Biochemist: The target is the acylphosphatase-like domain-containing protein from Ignisphaera aggregans: MMCLKIYIKGVVKGVGYLAYIYIQAERLSIKGYARYFSDDIVEVVAIGSEDTVSRFVDRLRFHDTMAIVNNIEINKCSDIALTNVESFEIYFS

The starting nanobody, numbered sequentially like the target, is: EVQLVESGGGVVQPGGSLRLSCVASRITVSKSIMAWYRQTPGNQRDWLATIYNDGTLDYADSVKGRFTVSRDNAKNTVYLQMNSLRPEDTALYYCRDFNNGYWGQGTLVTVSS

Structure prediction before any mutation:
Amino acid sequence: MMCLKIYIKGVVKGVGYLAYIYIQAERLSIKGYARYFSDDIVEVVAIGSEDTVSRFVDRLRFHDTMAIVNNIEINKCSDIALTNVESFEIYFS
Amino acid sequence: EVQLVESGGGVVQPGGSLRLSCVASRITVSKSIMAWYRQTPGNQRDWLATIYNDGTLDYADSVKGRFTVSRDNAKNTVYLQMNSLRPEDTALYYCRDFNNGYWGQGTLVTVSS
Repeated sequence: MMCLKIYIKGVVKGVGYLAYIYIQAERLSIKGYARYFSDDIVEVVAIGSEDTVSRFVDRLRFHDTMAIVNNIEINKCSDIALTNVESFEIYFS
Repeated sequence: EVQLVESGGGVVQPGGSLRLSCVASRITVSKSIMAWYRQTPGNQRDWLATIYNDGTLDYADSVKGRFTVSRDNAKNTVYLQMNSLRPEDTALYYCRDFNNGYWGQGTLVTVSS
């Protein structure tokens, strides 16, 4: 199992990107969350197999929404509280 | 443009060893999450090993104890040392850069008598 914390910077608000991320996470059985960190940054936590997380990260980068992804920062999760997550949630605020 | 170039594949007998290399350009491997995958015809790529940017290592159960991932920061290279090779290890082996979204072209490993 792999846990990644991902920051996606660009034109990401009001363009269907958060909903797109949710759909991709559900299709790949990814657990975690996506939320607006700021007006131009989406924070994603992705928990899953190394195979499905690899595909999920590609879908964040190579998307078909109106979003513009300028930068993606990826690190290993450091928060042990994330080990009990059983679903993928989106938070609009 | 970033390139990942795998090398070191070849034909070996069962029980043999190979060391694969993944040489990166235009990125620093120690700052990226790097992984090895393999693929057989008609199947999806299977994860083998990860070396995280903080130096943490992780392995698939199927290769744990036989394969070792490492890196040489001076050469900007990630390695996969493969020991006790079996016919089922025959595959095309890929290097993956999670942070920049790149795959290498693959290097073929054939384990056969």

Structural biologist: All structures and binding effects discussed here are inferred by computation, not observed in experiments.

Biochemist: What does Y to F at position 52, in the binder's CDR2, do?

Structural biologist: It is predicted to impair binding severely. Y52 rests against the target's M2 and K76, whereas the F52 candidate yields no reliable binding pose. Only a hydroxyl is removed, but without a trustworthy structure its role is unclear. The starting design remains the parent sequence.

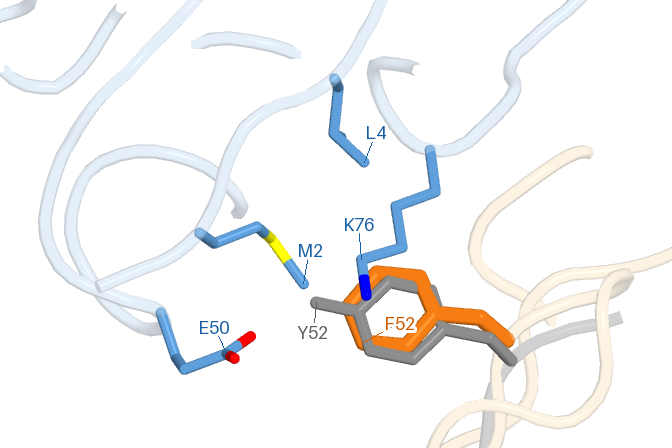
Y to F at binder position 52, with the old side chain in gray, the new one in orange, and target M2, L4, E50 and K76 in blue. Here and below, any dashes link polar atoms that lie close in one sampled model; only those that persist from model to model count as bonds in the text.

Biochemist: And I to V at position 33, in CDR1?

Structural biologist: The modelled interface improves, and this candidate becomes the parent sequence. I33 lies against target I74 and N75, while the shorter V33 only grazes M2, L4 and I74. Meanwhile, binder N53 gains packing against target N75, and binder T56 against K76. Trimming a methyl group may let the neighboring CDR2 settle closer.

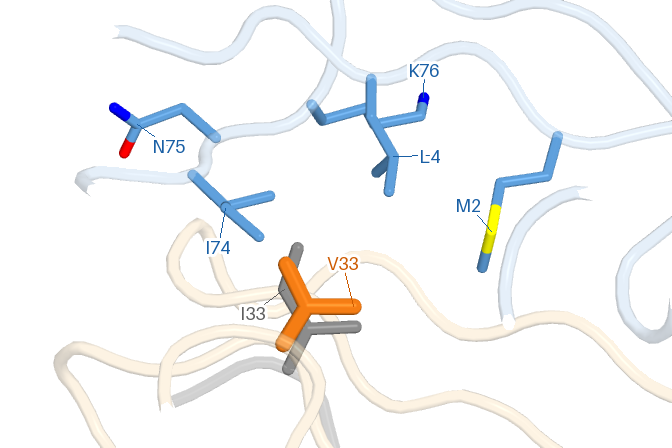
I to V at binder position 33, with target M2, L4, I74, N75 and K76.

Biochemist: With V33 in place, what about N to Y at position 99, in CDR3?

Structural biologist: The calculation strongly disfavors it. Binder N99 hydrogen-bonds through its backbone to target R61, bonds to the backbone of I74, and packs against that residue. Y99 keeps all of this and adds packing on E73, so the contacts do not explain the setback. We stay with N99.

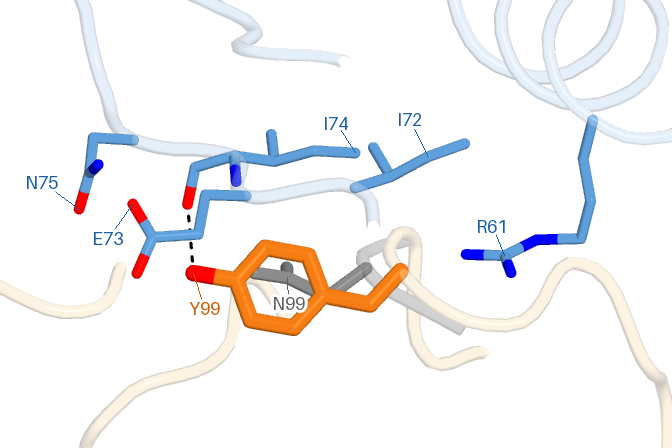
N to Y at binder position 99, with target R61, I72, E73, I74 and N75.

Biochemist: How does Y to F at position 52 fare in the V33 background?

Structural biologist: It is again expected to hurt badly. F52 still lies against target K76 but loses the tyrosine's contact with M2, and binder N53 stops packing on target N75. The hydroxyl may help position the ring and its loop, although it shows no hydrogen bond to the target. Y52 stays.

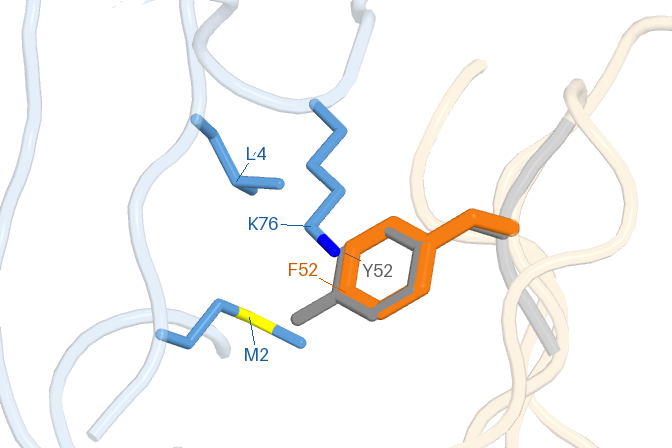
Y to F at binder position 52, with target M2, L4 and K76.

Biochemist: What happens with N to R at position 100, in CDR3?

Structural biologist: Binding is predicted to suffer, so N100 is kept. Either residue hydrogen-bonds to target R61 through its own backbone, and the longer side chain adds no contact. Placing a positive charge near R61 could be the cost, but the unchanged contacts cannot establish that.

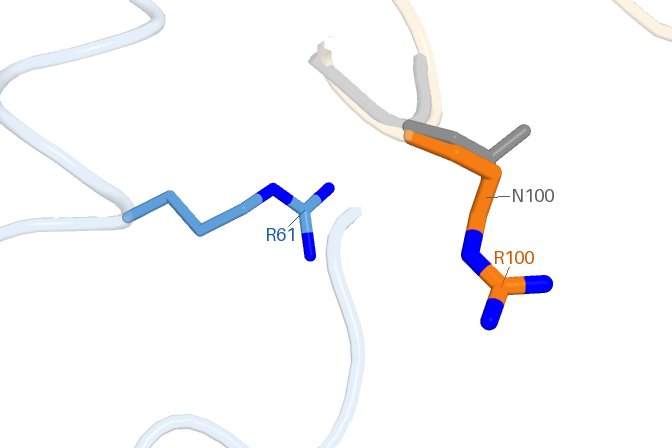
N to R at binder position 100, with target R61.

Biochemist: And T to G at position 56, in CDR2?

Structural biologist: The modelled interface deteriorates. Binder T56 leans on target K76, while glycine, with no side chain, makes no lasting contact. Binder N53 also loses its packing on target N75. Threonine probably supplies both a surface for the lysine and some stiffness for the loop, and it is retained.

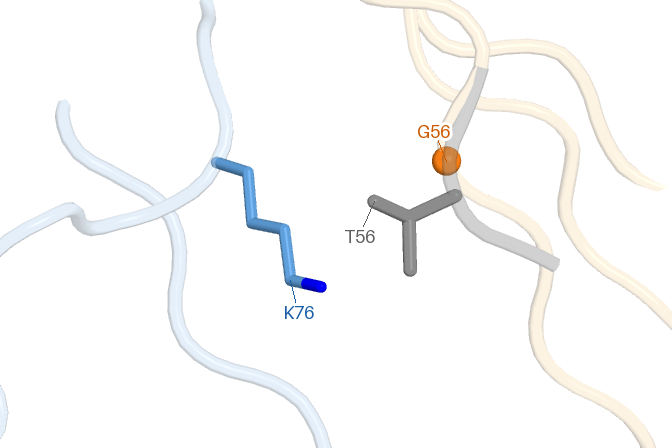
T to G at binder position 56, with target K76.

Biochemist: What about G to D at position 101, in CDR3?

Structural biologist: That substitution is heavily disfavored by the calculation. Binder G101 just brushes the target's D58 and R61, and with aspartate no dependable pose emerges. A carboxylate beside the target's D58 might be repelled, though that is an inference from the parent sequence's structure. The candidate is dropped.

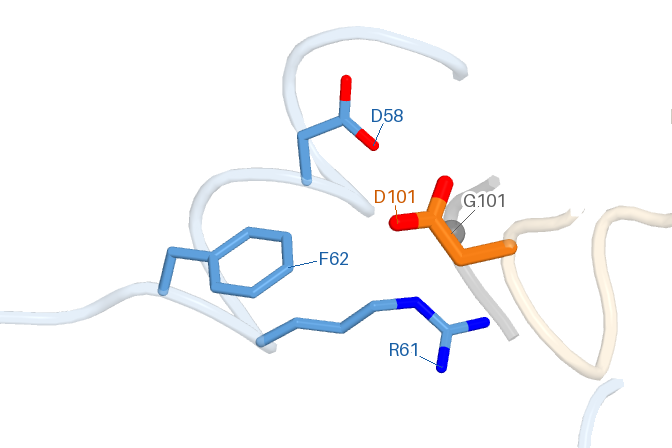
G to D at binder position 101, with target D58, R61 and F62.

Biochemist: What does R to N at position 96, also in CDR3, do?

Structural biologist: It is expected to hurt greatly. Binder R96 forms a salt bridge with target D58 and hydrogen-bonds to the side chain and backbone of S54, both helical residues. The short, neutral asparagine scarcely reaches S54. Arginine's length and charge appear to anchor the binder to this helix, so it stays.

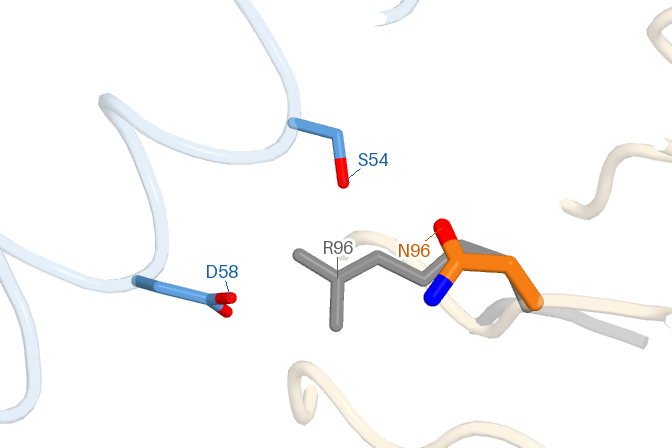
R to N at binder position 96, with target S54 and D58.

Biochemist: And D to S at position 54, in the binder's CDR2?

Structural biologist: The predicted loss in binding is large. Binder D54 only skims target K76, and serine has no persistent contact. Yet packing disappears along the loop: binder Y52 from target M2, N53 from N75, and T56 from K76. The aspartate may shape CDR2 or attract the lysine at a distance, and it is kept.

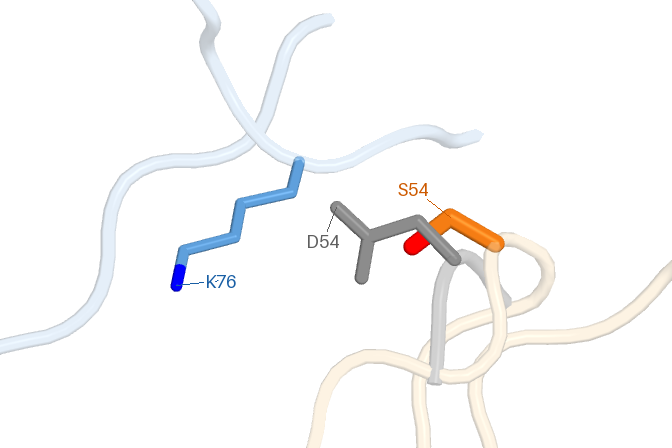
D to S at binder position 54, with target K76.

Biochemist: How about F to Y at position 98, in CDR3?

Structural biologist: The calculation disfavors it. Binder F98 nestles among target M2 and L4, on a strand, and V53 and S54, on a helix. Y98 gains a hydrogen bond to the backbone of target E50 but loses V53. Binder V33 now packs on target I74, while binder N99 loses its bond to that residue's backbone. This largely nonpolar site seems to fit the plain ring better, so F98 remains.

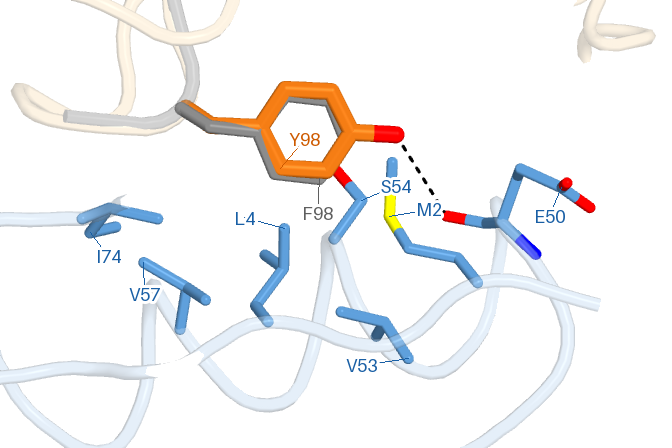
F to Y at binder position 98, with target M2, L4, E50, V53, S54, V57 and I74.

Biochemist: What comes of G to S at position 101?

Structural biologist: It is predicted to improve binding. Where glycine hardly meets the target, S101 hydrogen-bonds to target D58 and packs against F62. Binder V33 also settles onto target I74. A small, neutral hydroxyl can donate a hydrogen bond to a carboxylate, which may explain why serine suits this spot and aspartate does not. The parent sequence now carries V33 and S101.

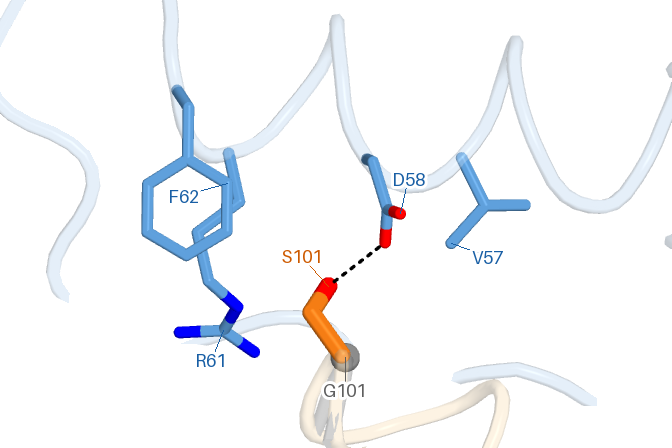
G to S at binder position 101, with target V57, D58, R61 and F62.

Biochemist: What about D to L at position 58, in the binder's CDR2?

Structural biologist: The modelled interface deteriorates sharply. The binder's D58 sits close to the like-charged target E50, and leucine removes that pairing but makes only glancing contact with M1 and E50. Binder T50 gains packing on target M2, while binder S101 loses target F62. Relieving an apparent repulsion is not enough here, and the aspartate stays.

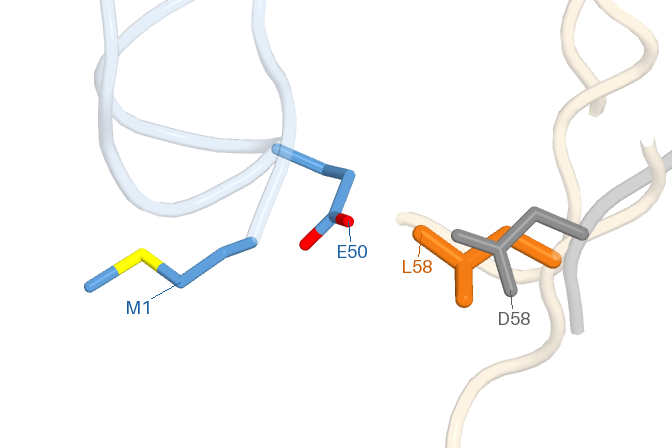
D to L at binder position 58, with target M1 and E50.

Biochemist: And F to L at position 98?

Structural biologist: That is expected to hurt. L98 keeps target S54 but trades M2, L4 and V53 for V57 and I74. Binder Y37 switches its hydrogen bond from the backbone of target E50 to S54, and binder Y52 and N53 lose their packing on target M2 and N75, respectively. Taken with the tyrosine result, this suggests the site needs phenylalanine's shape as well as its nonpolar character. F98 is retained.

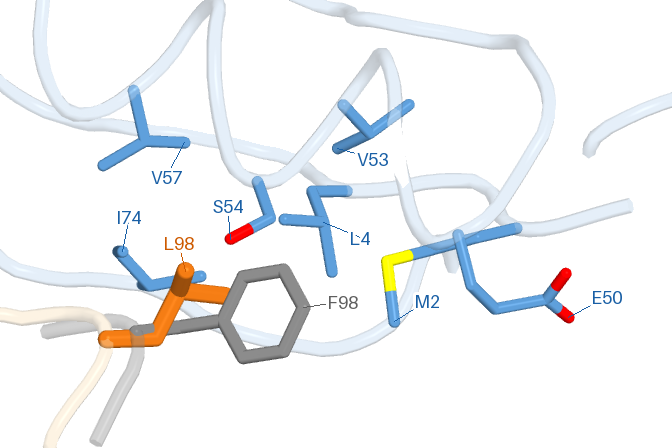
F to L at binder position 98, with target M2, L4, E50, V53, S54, V57 and I74.

Biochemist: What does V to S at position 33 do?

Structural biologist: It is predicted to impair binding substantially. Binder V33 packs on target I74, whereas serine hydrogen-bonds to that residue's backbone, and binder N53 loses its own bond there. Binder Y52 shifts from target M2 to L4, binder W47 picks up M2, and binder Y37 again swaps target E50 for S54. A polar group on this hydrophobic patch seems to rearrange the interface, so valine stays.

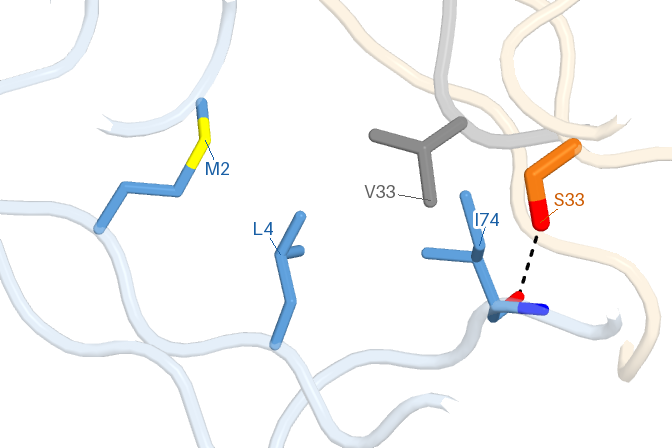
V to S at binder position 33, with target M2, L4 and I74.

Biochemist: And D to Y at position 58 of the binder?

Structural biologist: The calculation is strongly against it. Tyrosine removes the like-charge pairing with target E50 and packs on K76, which looks harmless, so the contacts offer no explanation. Since leucine also fares poorly, the position may prefer a small or charged side chain. The parent sequence is unchanged.

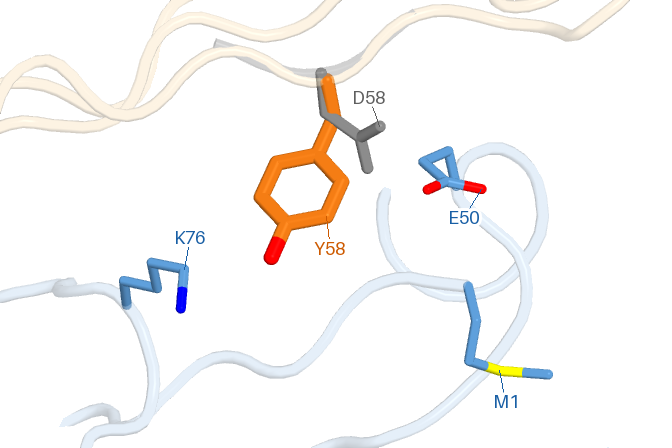
D to Y at binder position 58, with target M1, E50 and K76.

Biochemist: What about V to L at position 33?

Structural biologist: Predicted binding is essentially unchanged. L33 keeps valine's packing on target I74 and adds L4. Binder D58 gains a salt bridge with target K76, and binder N99 a hydrogen bond to the backbone of I72. However, binder Y52 loses target M2, and binder N53 loses its bond to the I74 backbone and its packing on N75. Gains and losses appear to cancel, and V33 is kept.

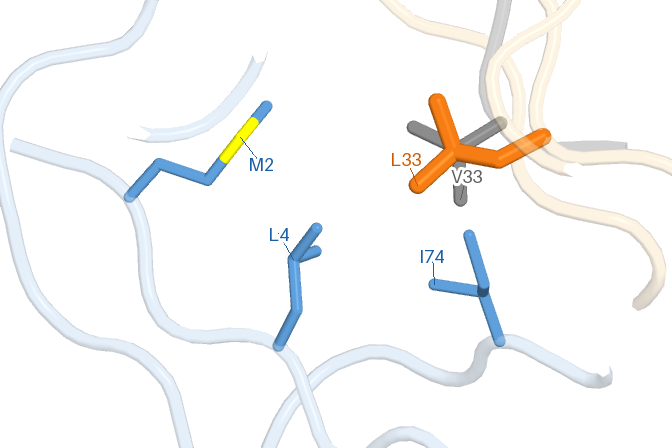
V to L at binder position 33, with target M2, L4 and I74.

Biochemist: Which design is best overall?

Structural biologist: The one combining I to V at position 33 with G to S at position 101. It is predicted to bind far better than the starting design, with a confidently modelled interface: EVQLVESGGGVVQPGGSLRLSCVASRITVSKSVMAWYRQTPGNQRDWLATIYNDGTLDYADSVKGRFTVSRDNAKNTVYLQMNSLRPEDTALYYCRDFNNSYWGQGTLVTVSS

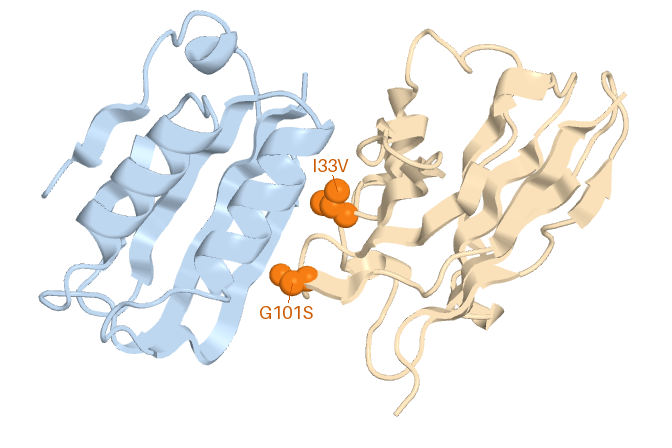
The final complex, with the target in pale blue, the binder in pale orange, and the substituted side chains V33 and S101 as orange spheres.

Biochemist: So what does this target want from a binder?

Structural biologist: In CDR3, the predictions favor a long, positive R96 against target S54 and D58, and an unsubstituted aromatic F98 against target M2, L4, V53 and S54. They also favor asparagine over the larger residues tried at binder positions 99 and 100, and a small hydrogen-bond donor, S101, beside target D58 and F62.

Along the target's strands, they favor a nonpolar side chain at binder position 33 against I74, with valine or leucine ahead of isoleucine. In CDR2, binder Y52 and T56 cover target K76, N53 engages target I74 and N75, and D54 seems to support them all. Framework residues Y37, Q44 and W47 hydrogen-bond to the target's helical E50, R55 and D51, respectively, though no substitution tests them.

The calculations argue against a polar residue at binder position 33, an acid at 101, removing the hydroxyl at 52 or adding one at 98, and replacing the binder's D58 with a bulky neutral residue. A new contact is no guarantee of better predicted binding, especially when it displaces those of its neighbors.